Engineer: The target is an SCP2 domain-containing protein: MNAKEKLRALVEKMNREPAHIAEEKDRVFQFDLKESGSIQVQFKDGKAYMIEEATEEPNVTLKMNDESFIKMLNDDLNTTMAFMSGKLKVDGSMGLAMKLQQLVKEYKEVS
The starting nanobody, numbered sequentially along its chain, is: QVQLQESGGGLVQAGGSLRLSCATSTHLSSLIGIAWFRQAPGKEREFVAVLVPALDATDYANSVKNRFTISRDNAKNTVYLQMNSLKPEDTAVYYCAALERGDSPRYPSTYNNWGQGTQVTVSS

This is the structural model for those sequences.
């Protein structure tokens, strides 16, 4: 499954089981993926929306290659080590980057 | 703009210790990273250590691992560099720098706020 397909599957899962995103503030996450380009996920009114044309103003932008992104969505990326080594770049709040990692972890437990 | 002020430099014998302080004008939690760099005469600025507050994570240059420790006091908006087992090759001006954008934390070019530096001289 490629990076876009993995993200779409996660967004669909979030909307099927919205408990972990119900209290999320309205925000736009942008992913600048080396191979797949820029993709956004918008949280709005307790729902998640995948935006494949990066048209919204992002609150945080995460920059990495597609392999690292797929690992992150599988809860297989050490985000701290990726940032320290330069594999992950963050433009905006590091706290929001950590929030995303927590959401991925929570939805991994939702089978 | 974040203001940074280093202190604690001086002259020390090889094998000795010093603790550097970096006072910041803002809460440490508002910064992506706070780092120490050093510059010996005729050399480029080199990475020493970084602290990333949101991750509660630290990293070090190989040349200083196990001798230097970076730490913080959030209440005082201050970052410290404890330098033990000092060697003459540690002689340099030490700079504190703040990273406000989440670029690669080991490169001086990613830092846009710098202190004026504090001299550390290690005599043999």
């Amino acid at each position: 499954m490629n990076a876009k397909e993995k993200l779409r599957a996660l967004v669909e899962k979030m909307n099927r089981e919205p408990a972990h995103i119900a209290e999320e503030k309205d925000r736009v996450f942008q992913f600048d993926l080396k191979e797949s380009g820029s993709i956004q996920v918008q949280f709005k009114d307790g729902k998640a929306y995948m935006i494949e044309e990066a048209t919204e103003e992002p609150n945080v932008t995460l920059k990495m290659n597609d392999e690292s992104f797929i690992k992150m969505l599988n809860d297989d990326l050490n985000t701290t080590m990726a940032f320290m080594s330069g594999k992950l770049k963050v433009d905006g709040s590091m706290g929001l980057a950590m929030k995303l990692q927590q959401l991925v972890k929570e939805y991994k437990e939702v089978s | 703009q974040v203001q940074l002020q280093e202190s604690g430099g001086g002259l020390v014998q090889a094998g000795g210790s010093l603790r550097l302080s970096c006072a910041t004008s803002t809460h440490l939690s508002s910064l992506i990273g706070i780092a120490w760099f050093r510059q010996a005469p005729g050399k480029e600025r080199e990475f020493v250590a970084v602290l990333v507050p949101a991750l509660d994570a630290t990293d070090y240059a190989n040349s200083v691992k196990n001798r230097f420790t970076i730490s913080r006091d959030n209440a005082k908006n201050t970052v410290y560099l404890q330098m033990n087992s000092l060697k003459p090759e540690d002689t340099a001006v030490y700079y504190c720098a703040a990273l406000e954008r989440g670029d690669s934390p080991r490169y001086p070019s990613t830092y846009n706020n710098w202190g004026q530096g504090t001299q550390v001289t290690v005599s043999s």
Where do they meet?

Analyst: At the target's helical residues T80, F83, M84, M94 and M98, and the neighbouring strand bearing K89 and V90. The binder's CDR2 covers the largely hydrophobic helical patch, while CDR3 reaches the strand. All structures and outcomes here are computed, not measured, so real binding may differ.

Engineer: The starting design is our reference. Its D103 forms a salt bridge with the target's K89. What does D103->L do?

Analyst: It scores below the reference, and the model cannot place the binder reliably. Leucine has no charge to pair with lysine, which probably explains the drop.

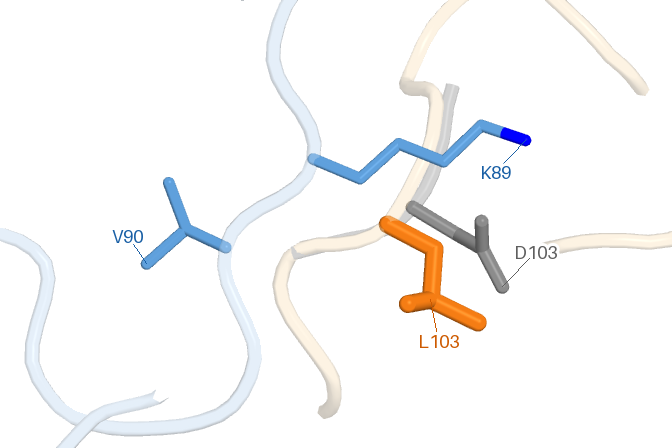
D103->L near the target's K89 and V90, with the old side chain gray, the new one orange and target residues blue. Here and below, any dashes link polar atoms that lie close in one sampled model; a bond that most other predictions lack is treated as absent in the text.

Engineer: And V50->S/G102->A/R106->K? V50 and R106 graze the target's M84, and G102 makes a backbone hydrogen bond with its V90.

Analyst: The combination is computed to be unfavorable. No dependable pose emerges, and the mutations' effects cannot be separated.

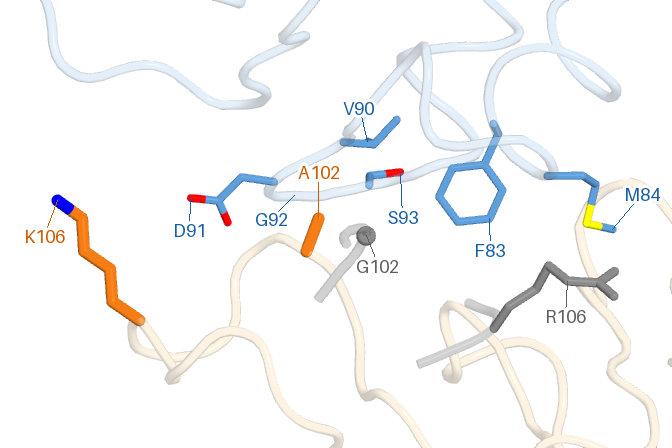
G102->A and R106->K, overlaid on the reference pose, near target F83, M84 and V90.

Engineer: The binder's S104 brushes the target's G86 and K89. How does S104->P fare?

Analyst: It is a poorer predicted binder, with an uncertain placement. Proline restricts the backbone and removes an amide hydrogen, so it may distort the loop beside D103.

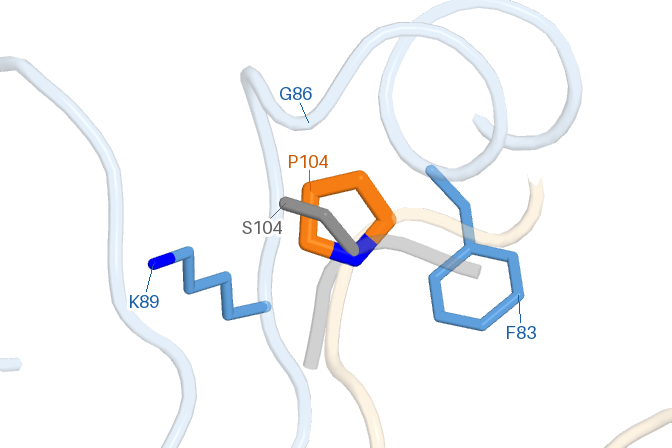
S104->P near target F83, G86 and K89.

Engineer: Consider L55->Y/R101->Y/S104->R. L55 lies against the target's T80, F83, M94 and M98, R101 pairs with its D91, and S104 skims G86 and K89.

Analyst: This is predicted to diminish binding, and the pose is unresolved. Crowding at position 55, a lost salt bridge or a positive charge near K89 could each contribute.

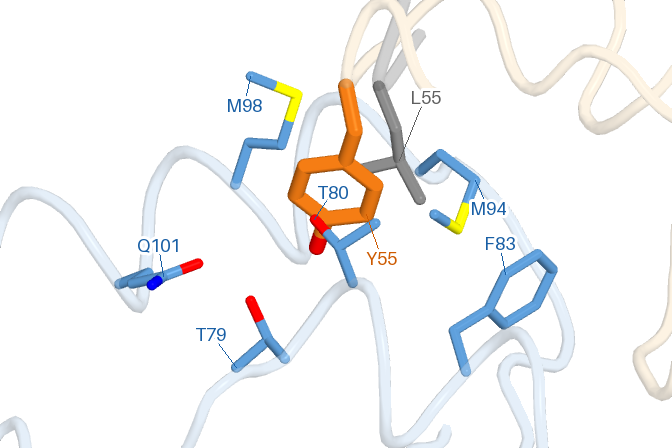
L55->Y among target T80, F83, M94 and M98.

Engineer: What about T58->V, where the threonine just reaches the target's M84?

Analyst: It scores about level, so the reference stays. Valine is similar in shape and makes the same glancing contact, suggesting the hydroxyl matters little.

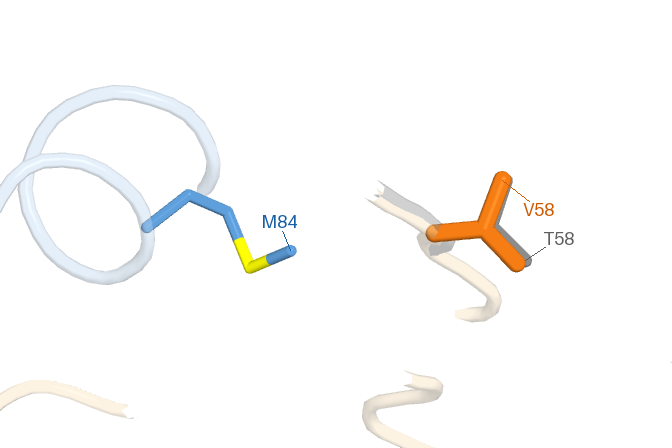
T58->V beside target M84.

Engineer: Take V52->S/A57->S/D103->A. V52 rests on the target's F83 and M84, A57 grazes T80 and M84, and D103 pairs with K89.

Analyst: The variant scores below the reference and has no trustworthy pose. Hydroxyls may suit the greasy patch poorly, though losing the salt bridge could be enough.

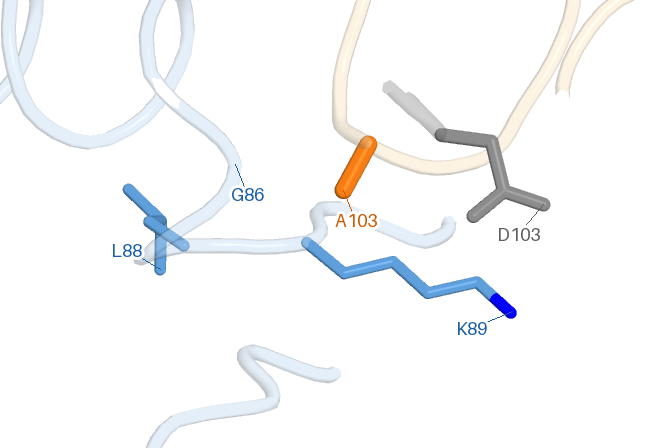
D103->A near target G86, L88 and K89.

Engineer: How about I32->W/A57->F/R101->N? I32, in CDR1, contacts the target's F83, A57 brushes T80 and M84, and R101 bridges to D91.

Analyst: That makes a poorer predicted binder, without a settled position. The rings may not fit, or the lost charge may matter.

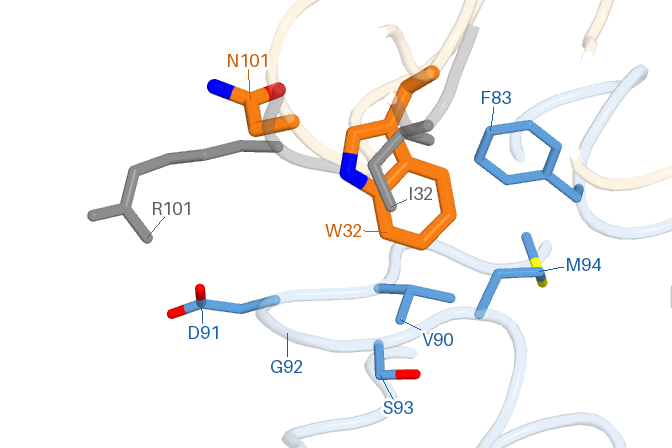
I32->W and R101->N near target F83, D91 and M94.

Engineer: What does D103->G do, in place of the aspartate paired with the target's K89?

Analyst: It is computed to be unfavorable, leaving the pose in doubt. With leucine and glycine each scoring lower alone, the missing carboxylate is a likelier cause than size.

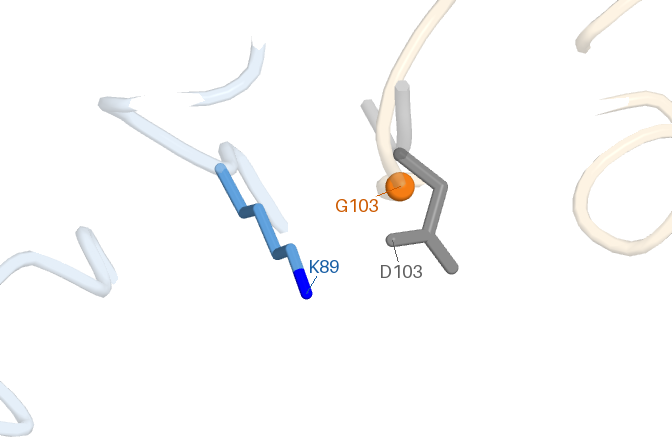
D103->G beside target K89.

Engineer: And A57->P/S104->D/P105->V? A57 skims the target's T80 and M84, S104 skims G86 and K89, and P105 sits on F83 and M84.

Analyst: This round scores below the reference, with no reliable placement. Adding one proline and removing another might reshape both loops.

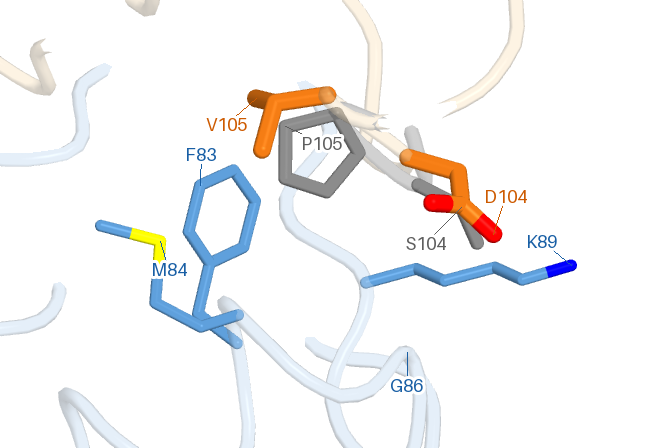
P105->V and S104->D, overlaid on the reference pose, near target F83, M84, G86 and K89.

Engineer: Consider A54->W/T58->V/G102->W. A54 contacts the target's M94, T58 grazes M84, and G102 hydrogen-bonds to the V90 backbone.

Analyst: It is predicted to boost binding greatly and becomes the reference, carrying all three mutations forward. W54 spreads over M94, G95 and M98. W102 keeps the backbone bond and lies against F83, V90 and M94, while V58 still only grazes M84. Elsewhere, the binder's A57 settles onto M84 and its I32 loses contact with F83.

Broad indole rings suit flexible methionines, and they probably bury hydrophobic surface that the small residues leave open. Since T58->V is neutral alone, the tryptophans are the likely source, but their shares are unknown.

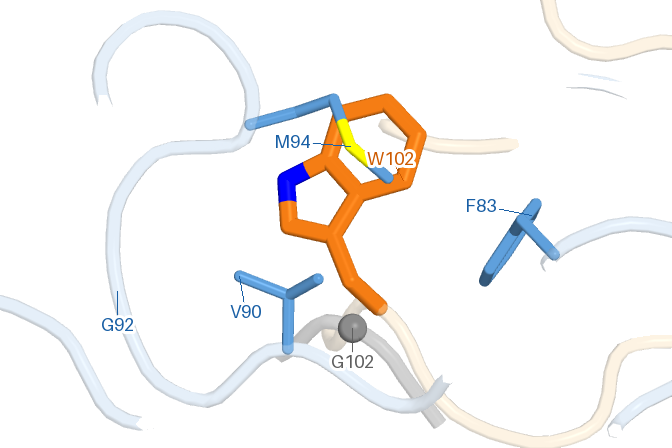
G102->W among target F83, V90, G92 and M94.

Engineer: From there, what of A57->Q/D59->A/S104->N? A57 now rests on the target's M84, D59 only brushes it, and S104 skims G86 and K89.

Analyst: It scores far below the reference, and the binder's position becomes unclear. A long polar glutamine might disrupt the fit against M84, but that mutation is not isolated.

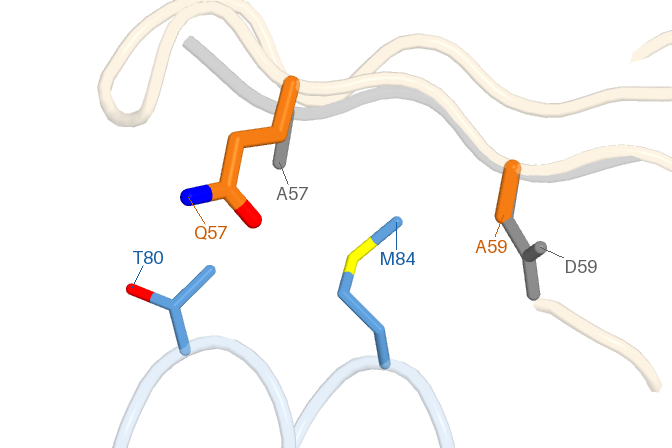
A57->Q and D59->A, overlaid on the reference pose, near target T80 and M84.

Engineer: The binder's P53 has no persistent contact with the target. What does P53->W do?

Analyst: It is a better predicted binder and becomes the reference. W53 makes no lasting contact either, so the contacts don't explain the gain. An effect on the shape of CDR2 is possible.

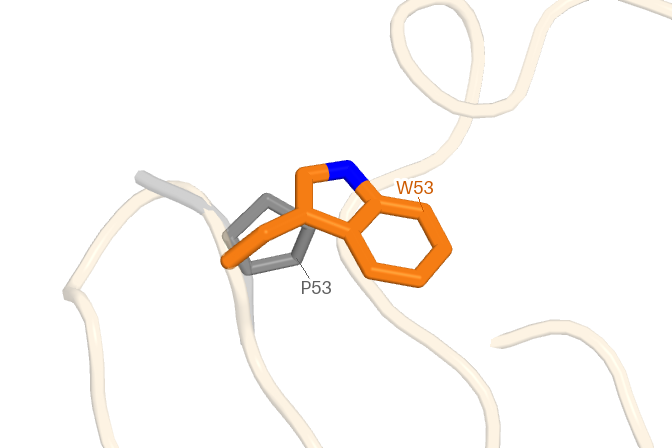
P53->W, with no target residue close enough to draw.

Engineer: How does L99->M/D103->L/S104->P fare? L99 lies on the target's F83, D103 both packs and pairs with K89, and S104 grazes G86 and K89.

Analyst: It is computed to be strongly unfavorable, with no credible pose. D103->L and S104->P each score lower alone in the starting design, and probably remain costly here.

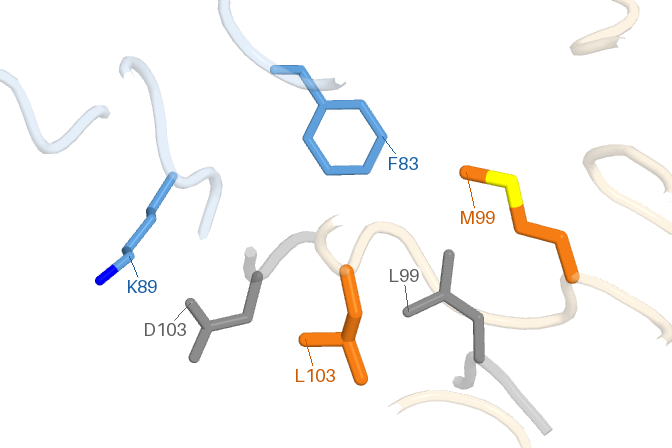
D103->L and L99->M near target F83 and K89.

Engineer: And L99->M/E100->D/S104->P? L99 and S104 make those same contacts, while E100 has no steady partner on the target.

Analyst: This is a much poorer predicted binder, also placed unreliably, even with D103 retained. The proline is again a suspect, though the other mutations may contribute.

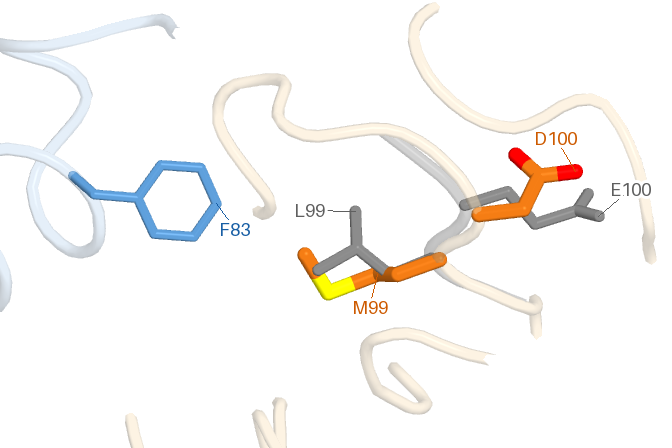
L99->M and E100->D, overlaid on the reference pose, near target F83.

Engineer: Take L55->W/A57->N/D103->I. L55 nestles against the target's T80, F83 and M98, A57 against M84, and D103 pairs with K89.

Analyst: It is predicted to diminish binding sharply, and no firm pose remains. Isoleucine cannot form the salt bridge, and tryptophan may overfill a space that leucine fits.

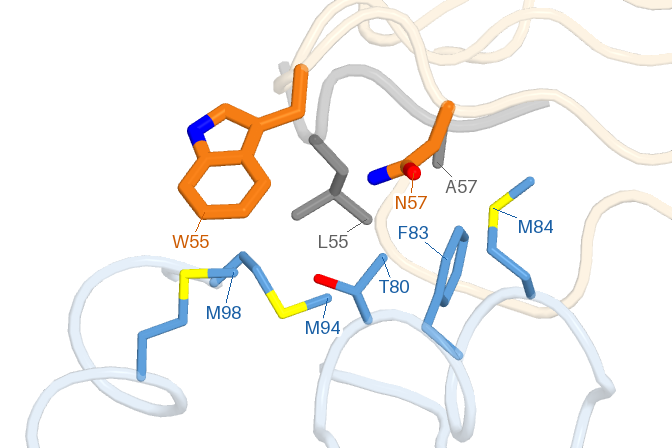
L55->W and A57->N, overlaid on the reference pose, near target T80, F83, M84 and M98.

Engineer: What about A57->G/V58->A/D103->H? A57 sits on the target's M84, V58 brushes it, and D103 bridges to K89.

Analyst: It scores far below the reference. G57 only grazes M84, and A58 loses steady contact. H103 still leans on K89 and hydrogen-bonds to the target's D91, but the salt bridge is gone. That bond apparently cannot offset the combined losses.

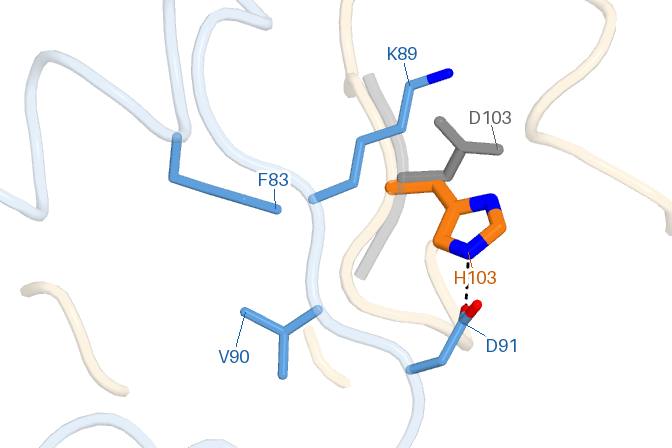
D103->H near target F83, K89, V90 and D91.

Engineer: Which design is best overall?

Analyst: The one carrying P53->W/A54->W/T58->V/G102->W. It scores far above the start, with a confidently modelled interface: QVQLQESGGGLVQAGGSLRLSCATSTHLSSLIGIAWFRQAPGKEREFVAVLVWWLDAVDYANSVKNRFTISRDNAKNTVYLQMNSLKPEDTAVYYCAALERWDSPRYPSTYNNWGQGTQVTVSS

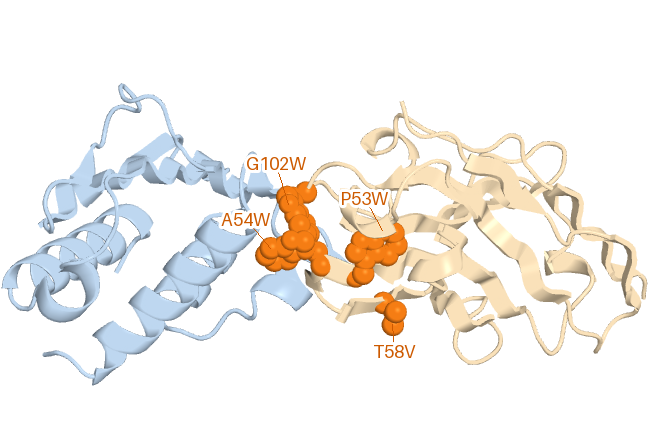
The final complex, with the target pale blue, the binder pale orange and side chains that differ from the start as orange spheres.

Engineer: So what does this target want from a binder?

Analyst: The predictions favor broad hydrophobic coverage beside a charge pair. Tryptophans at binder positions 54 and 102, taken together, cover the target's F83, V90, M94, G95 and M98, with the backbone at 102 bonding to V90. The binder's V52, L55, A57, L99 and P105 supply smaller nonpolar side chains around F83 and M84. Position 103 favors aspartate, facing the target's K89. W53 is favored for unclear reasons, and position 58 accepts threonine or valine.

The clearest things to avoid are losing the charge at 103 and putting proline at 104. Aromatics at 55 and replacements for A57 also accompany lower predicted binding, but only alongside other mutations, so those cautions are less certain.